Researcher: The target is a bacterial TfoX N-terminal domain-containing protein: MSRQFADHICDVLSPLGPVTARAMFGGFGIYLDGLMFGLIAWDTLFLKADDGNRAMFEDAGAARFKPWEDRPMTMPYWEVPADVLEDGAQLCAWGRAAFDAALRTRKPKSKRTGKGRR
The starting nanobody, numbered sequentially, is: QVQLQESGGGLVQAGGSLRLSCTASGRTDSRFIIGWFRQAPGKDREFVAAIILSSGSTDNAGSVKGRFTISRDNAKNTVYLQMNSLKPEDTAVYYCAATENYLIFDENEVNYWGQGTQVTVSS

Predicted complex (target, then binder):
């Protein structure tokens, strides 16, 4: 069920490249070039966003992913609207934006911000 | 805030065993995932194993499945990685990592990192 949905998402997003789904504890991570840019939880697709693409989700009234109902913790992933999910060209455009956001916000290997302080 | 401290790394001959420890201090939560990534020289960091503290559910990378076992001792706030049948390709710096969720354990979504411990497997 969830695997079949994950496979479908990867197939639809294949114009971006060899998109894969990796099973995790509560769902699937959606990866391209080893970089997670989406996730599936509760049979719902969420895509990564930063300042560069967040407006598209906000304009659609999409909810931000909350792994906890009873805590304020959120992650920078937003629910894909149903009309986008059902349109492969739109999903690819949103997926490309999400991958670009993942690239922009990728944590450095040394866990530094890149600006030396002291 | 949470600090993670690894220990147990070292030099071992191929076929040998090591047990890594990661002790968490600070404001921990049983709903965290704690696990391990490793990075060999010149390679990307890769997932090794992870455990949900509350349920004890585990996940292992395919390359270490059957050889490495992750476990927890919640009374000691410690997660262990038992590494058996070690191979030279297991040589890496091993990093303890924690996420504040129980769903997703990906290196770019990690909330807390340890400083790393070196494991060297000689042939």
């Amino acid at each position: 069920m969830s695997r079949q949905f994950a496979d479908h998402i990867c197939d639809v997003l294949s114009p971006l490249g060899p998109v894969t789904a990796r099973a995790m504890f509560g769902g699937f991570g959606i990866y391209l070039d080893g970089l997670m840019f989406g996730l599936i939880a509760w049979d719902t697709l969420f895509l990564k966003a930063d300042d560069g693409n967040r407006a598209m989700f906000e304009d659609a009234g999409a909810a931000r992913f909350k792994p906890w109902e009873d805590r304020p913790m959120t992650m920078p992933y937003w629910e894909v609207p149903a009309d986008v999910l059902e349109d492969g060209a739109q999903l690819c455009a949103w997926g490309r934006a999400a991958f670009d956001a993942a690239l922009r916000t990728r944590k450095p290997k040394s866990k530094r911000t890149g600006k030396g302080r002291r | 805030q949470v600090q993670l401290q690894e220990s147990g790394g070292g030099l071992v001959q191929a076929g040998g065993s090591l047990r890594l420890s990661c002790t968490a201090s600070g404001r921990t939560d049983s709903r965290f995932i704690i696990g391990w990534f490793r990075q060999a020289p010149g390679k990307d960091r890769e997932f090794v194993a992870a455990i949900i503290l509350s349920s004890g559910s585990t996940d292992n990378a395919g390359s270490v499945k059957g050889r490495f076992t992750i476990s927890r001792d919640n009374a000691k706030n410690t997660v262990y990685l038992q590494m058996n049948s070690l191979k030279p390709e297991d040589t890496a710096v091993y990093y303890c990592a924690a996420t504040e969720n129980y769903l997703i354990f990906d290196e770019n979504e990690v909330n807390y990192w340890g400083q790393g411990t070196q494991v060297t497997v000689s042939s």
How does it sit?

Modeller: Its CDR3 lies across the target's hydrophobic strand and loop residues, while CDR2 gathers around target F25 and CDR1 meets target W68 and R71. Every structure and outcome here is computed, with no binder made or tested.

Researcher: Binder E100 grazes target W68, while binder N108 rests on target R106 and hydrogen-bonds to the K107 backbone. Is E100K+N108D a gain or a loss?

Modeller: A large predicted loss. K100 reaches target M73, but D108 loses the hydrogen bond, and binder D29's salt bridge to target R71 disappears. This mutant cannot separate the two mutations' effects.

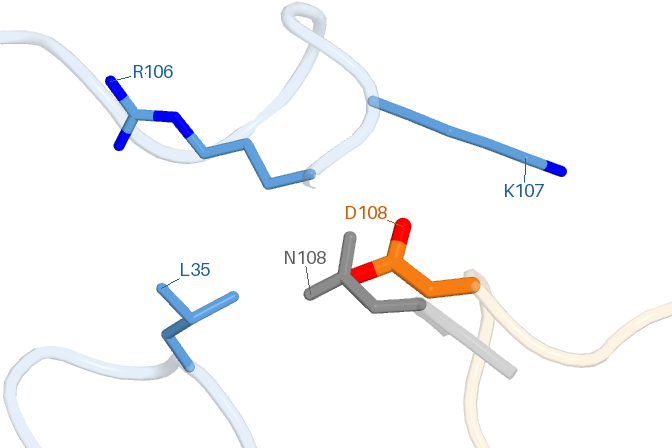
N108D near target L35, R106 and K107, with the old side chain gray, the new orange and target residues blue. The close-ups each come from a single predicted structure, whose polar contacts are dashed; only those that persist from model to model count as bonds in the text.

Researcher: Binder D59 touches target F25. Binder E109 forms a salt bridge with target K48, hydrogen-bonds to Y77 and lies against M75. What is the effect of D59N+E109A?

Modeller: Strongly negative, as modelled, with no reliable placement on the target. Alanine cannot make glutamate's polar bonds, a plausible cause, though D59N may contribute.

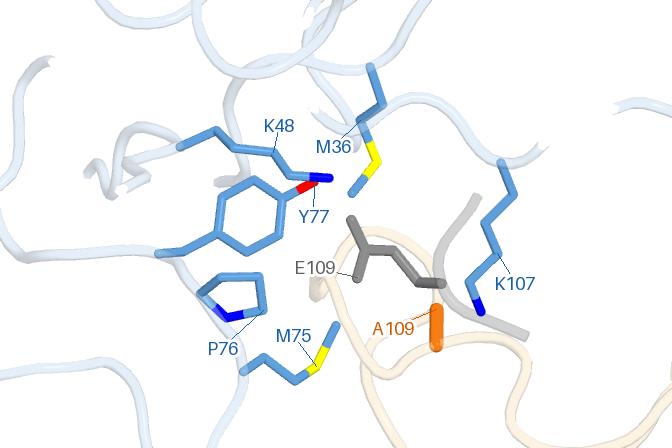
E109A laid onto the earlier pose, near target K48, M75 and Y77.

Researcher: Binder I104 sits against target M24, M36 and L39. Any benefit from I104F?

Modeller: Yes, a predicted benefit, and this becomes the working design. F104 gives up M36 but keeps M24 and L39, adding target G26, G27, F28, A41 and F65. The larger ring probably fills this hydrophobic hollow more completely.

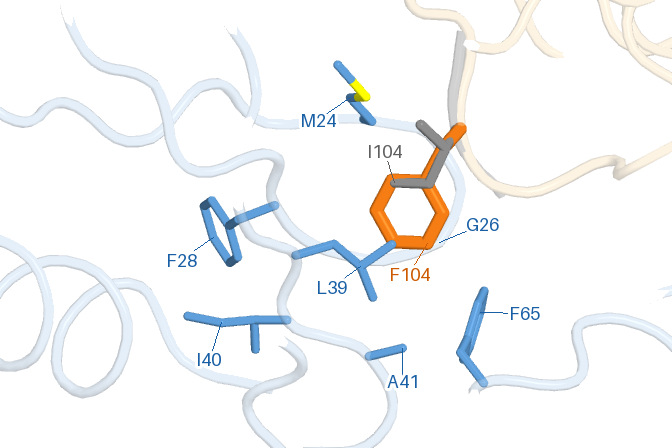
I104F among target M24, F28, L39, A41 and F65.

Researcher: Binder N108 still holds target R106 and the K107 backbone. Is N108D alone a gain or a loss?

Modeller: A predicted loss. D108 only brushes target L35, R106 and K107. Aspartate lacks asparagine's hydrogen-bond donor, and the nearby positive charges apparently do not compensate.

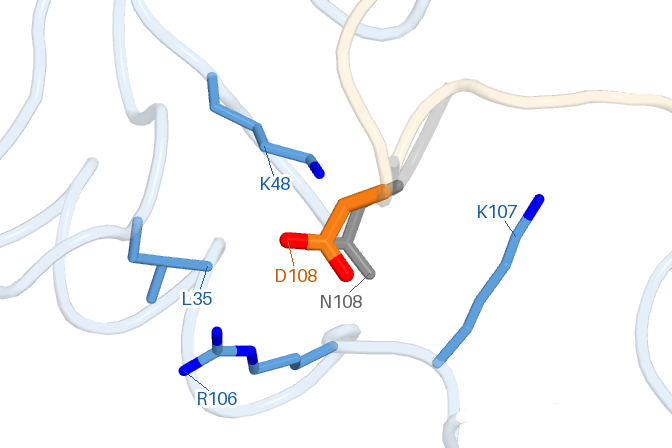
N108D beside target L35, R106 and K107.

Researcher: Binder S57 touches target F25, and binder Y102 leans on target W68. What does S57N+Y102R do?

Modeller: The predicted effect is positive, so both join I104F in the working design. N57 stays against F25, while R102 keeps W68 and adds a hydrogen bond to the target's P67 backbone. Binder F32 and E100 also gain contacts with target W68 and M73, respectively. Arginine's reach may help, but the credit belongs to the pair.

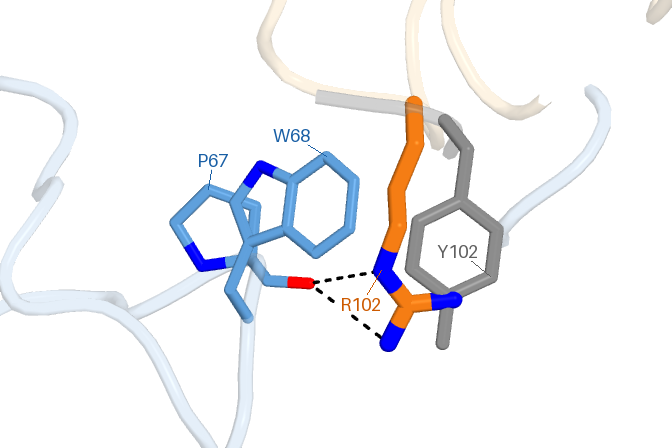
Y102R beside target P67 and W68.

Researcher: Binder D29 pairs with target R71, and binder F32 now meets target W68. Any benefit from D29S+F32W?

Modeller: None; it is a major predicted liability. Neither new residue keeps a stable contact. Serine removes the charge pairing and tryptophan may fit poorly, so either could be responsible.

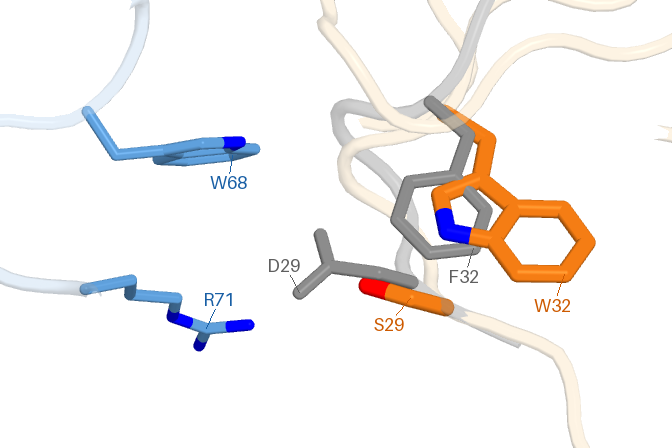
D29S+F32W near target W68 and R71.

Researcher: Binder R102 engages target W68 and the P67 backbone. Would you call R102F a gain or a loss?

Modeller: A large loss, by prediction. F102 still touches W68, but the hydrogen bond goes, as do the contacts of binder F32 with W68 and of binder E100 and N101 with target M73. Arginine's bond may steady this whole patch.

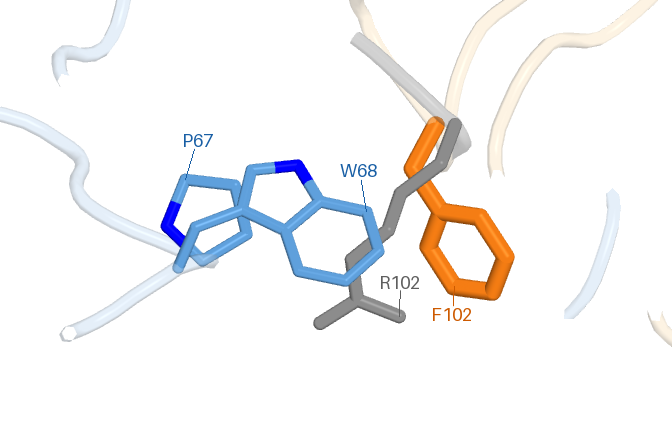
R102F beside target P67 and W68.

Researcher: Binder F104 fills the hollow by target L39, and binder N108 bonds to the target's K107 backbone. What is the effect of F104E+N108Q?

Modeller: Sharply negative in the prediction, which finds no dependable binding arrangement. Burying a charge among hydrophobic residues is probably costly, though glutamine's extra length could also matter.

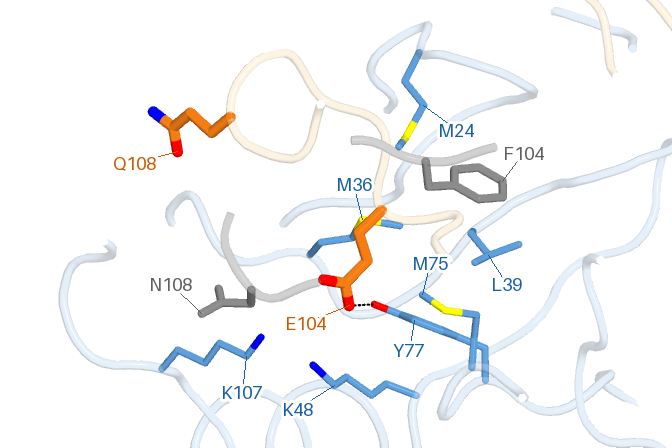
F104E+N108Q with target M24, M36, L39, K48 and K107.

Researcher: Binder D106 hydrogen-bonds to target Y31 and touches M36. Does D106N bring any benefit?

Modeller: No, it is expected to be a severe liability, leaving the nanobody's position uncertain. Since the shapes are so similar, the charge is probably what matters, perhaps by making a stronger acceptor for the tyrosine hydroxyl.

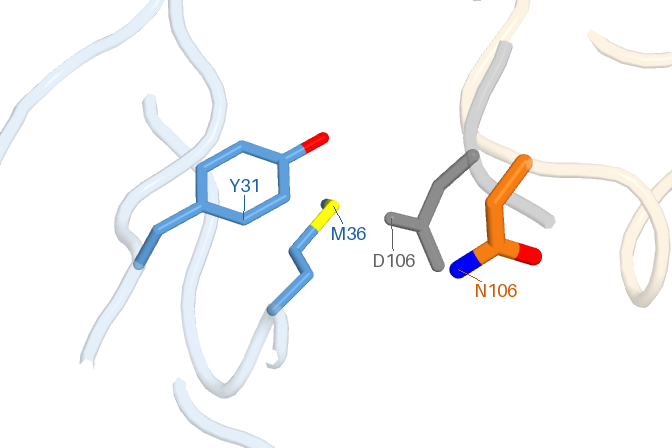
D106N near target Y31 and M36.

Researcher: Binder E109 contacts target K48, M75 and Y77. Is E109N a gain or a loss?

Modeller: A heavy computed loss. N109 keeps only M75. A shorter, neutral side chain apparently cannot serve K48 and Y77, which also fits the earlier mutant containing E109A.

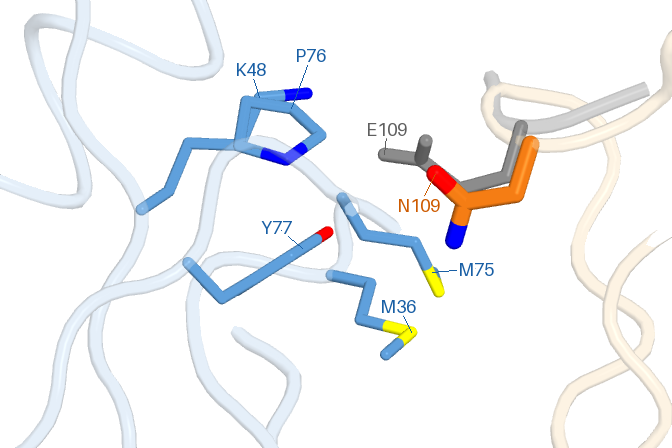
E109N near target K48, M75 and Y77.

Researcher: Binder N101 nestles against target P67, M73 and M75, while binder N111 skims target G116 and R117. What effect does N101F+N111D have?

Modeller: A strongly negative one, as predicted. The nanobody shifts, with F101 meeting target M36, L39, F65, M75 and Y77, and D111 holding nothing consistently. Binder L103 loses its backbone hydrogen bond to target F25. The ring may displace CDR3, although neither mutation is isolated.

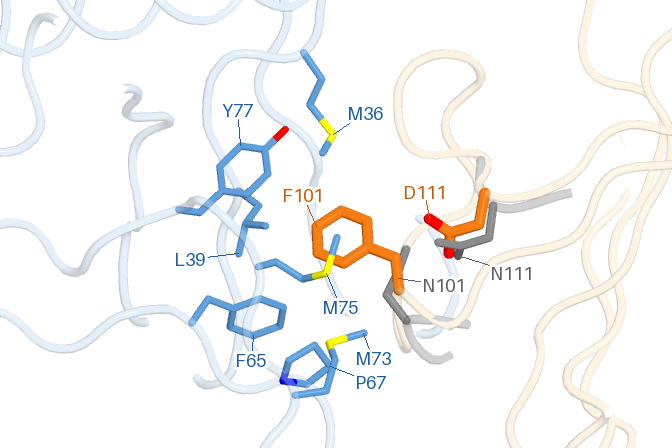
N101F+N111D with target M36, L39, F65, M75 and Y77.

Researcher: Binder D59 borders target F25. Any benefit from D59W?

Modeller: None; the prediction is far worse, with no convincing docked arrangement. Tryptophan may be too bulky here, or the acid may matter, but the contacts do not settle it.

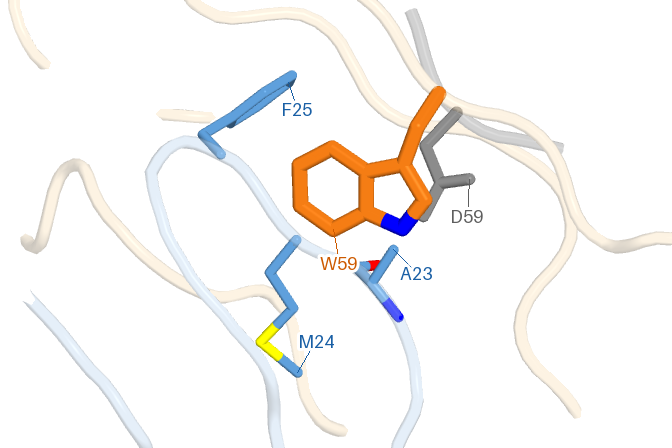
D59W near target A23, M24 and F25.

Researcher: Binder N101 lies against target P67, M73 and M75. Gain or loss for N101L?

Modeller: A large predicted loss. L101 retains only M75, and binder L103 loses its backbone hydrogen bonds to target F25 and G26. The phenylalanine mutant also disturbed that pairing, suggesting that polar asparagine supports the loop's shape.

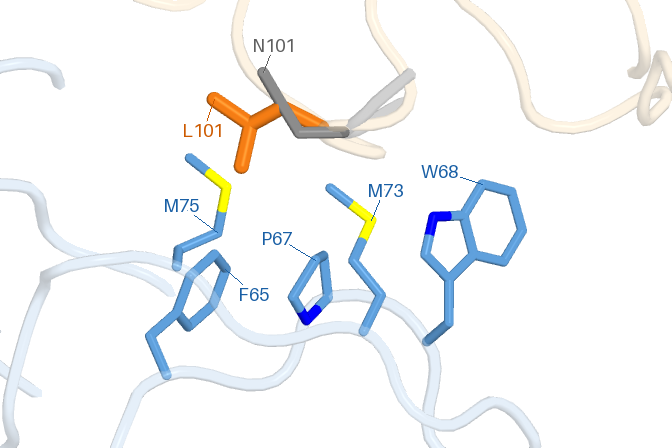
N101L among target P67, M73 and M75.

Researcher: Binder I51 makes only glancing contact with target F25. What is the effect of I51Q?

Modeller: Neutral, as modelled, so the working design keeps isoleucine. Q51 is just as peripheral, which probably explains the tolerance.

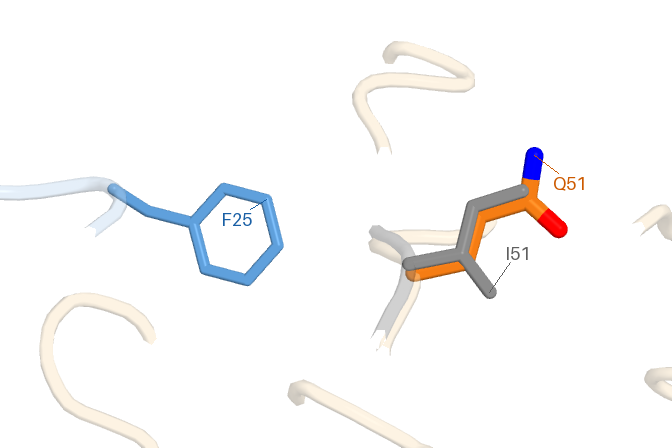
I51Q near target F25.

Researcher: Binder N57 rests on target F25, and binder N111 brushes target G116 and R117. Any benefit from N57R+N111D?

Modeller: No, a substantial predicted liability. R57 still touches F25, D111 has no lasting partner, and binder F32 and E100 lose their hold on target W68. Both mutants containing N111D fare badly, but it never appears alone, and the local contacts do not explain this result.

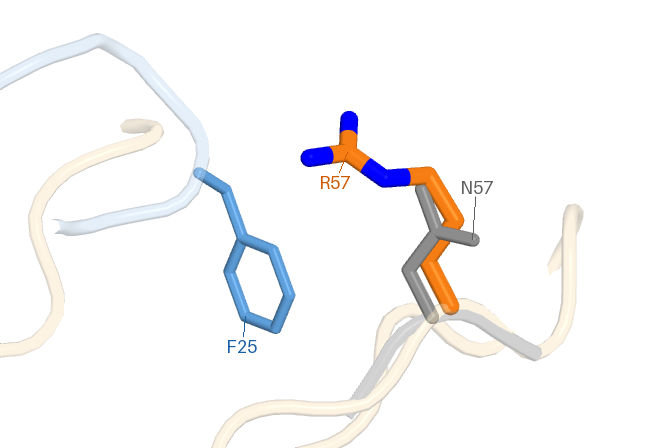
N57R beside target F25.

Researcher: Which design is best overall?

Modeller: S57N+Y102R+I104F, predicted to bind far better than the start, with a confidently modelled interface.
Its sequence is: QVQLQESGGGLVQAGGSLRLSCTASGRTDSRFIIGWFRQAPGKDREFVAAIILSSGNTDNAGSVKGRFTISRDNAKNTVYLQMNSLKPEDTAVYYCAATENRLFFDENEVNYWGQGTQVTVSS

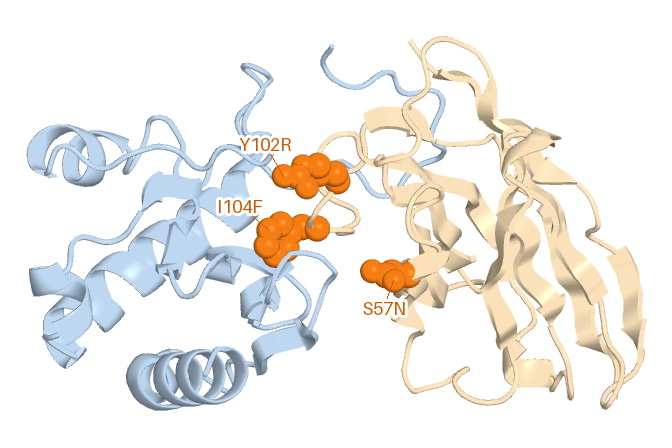
The final complex, with the target pale blue, the binder pale orange and the changed side chains as orange spheres.

Researcher: What does this target want from a binder?

Modeller: The predictions favor an aromatic ring at binder position 104, in the hollow lined by target M24, F28, L39 and F65, with neighbouring L103 paired to the target's F25 and G26 backbone. Around that core they favor specific polar residues on the binder: arginine at 102 for target P67 and W68, aspartate at 106 for target Y31, asparagine at 108 for the target's K107 backbone, glutamate at 109 for target K48 and Y77, and asparagine at 101. Binder N57 and D59 beside target F25, D29 by target R71 and F32 by target W68 are worth keeping, though the evidence mostly comes from paired mutations.

The predictions argue against neutralizing binder 106 or 109, putting an acid at 108 or probably 104, and placing large hydrophobic side chains at 59, 101 or 102.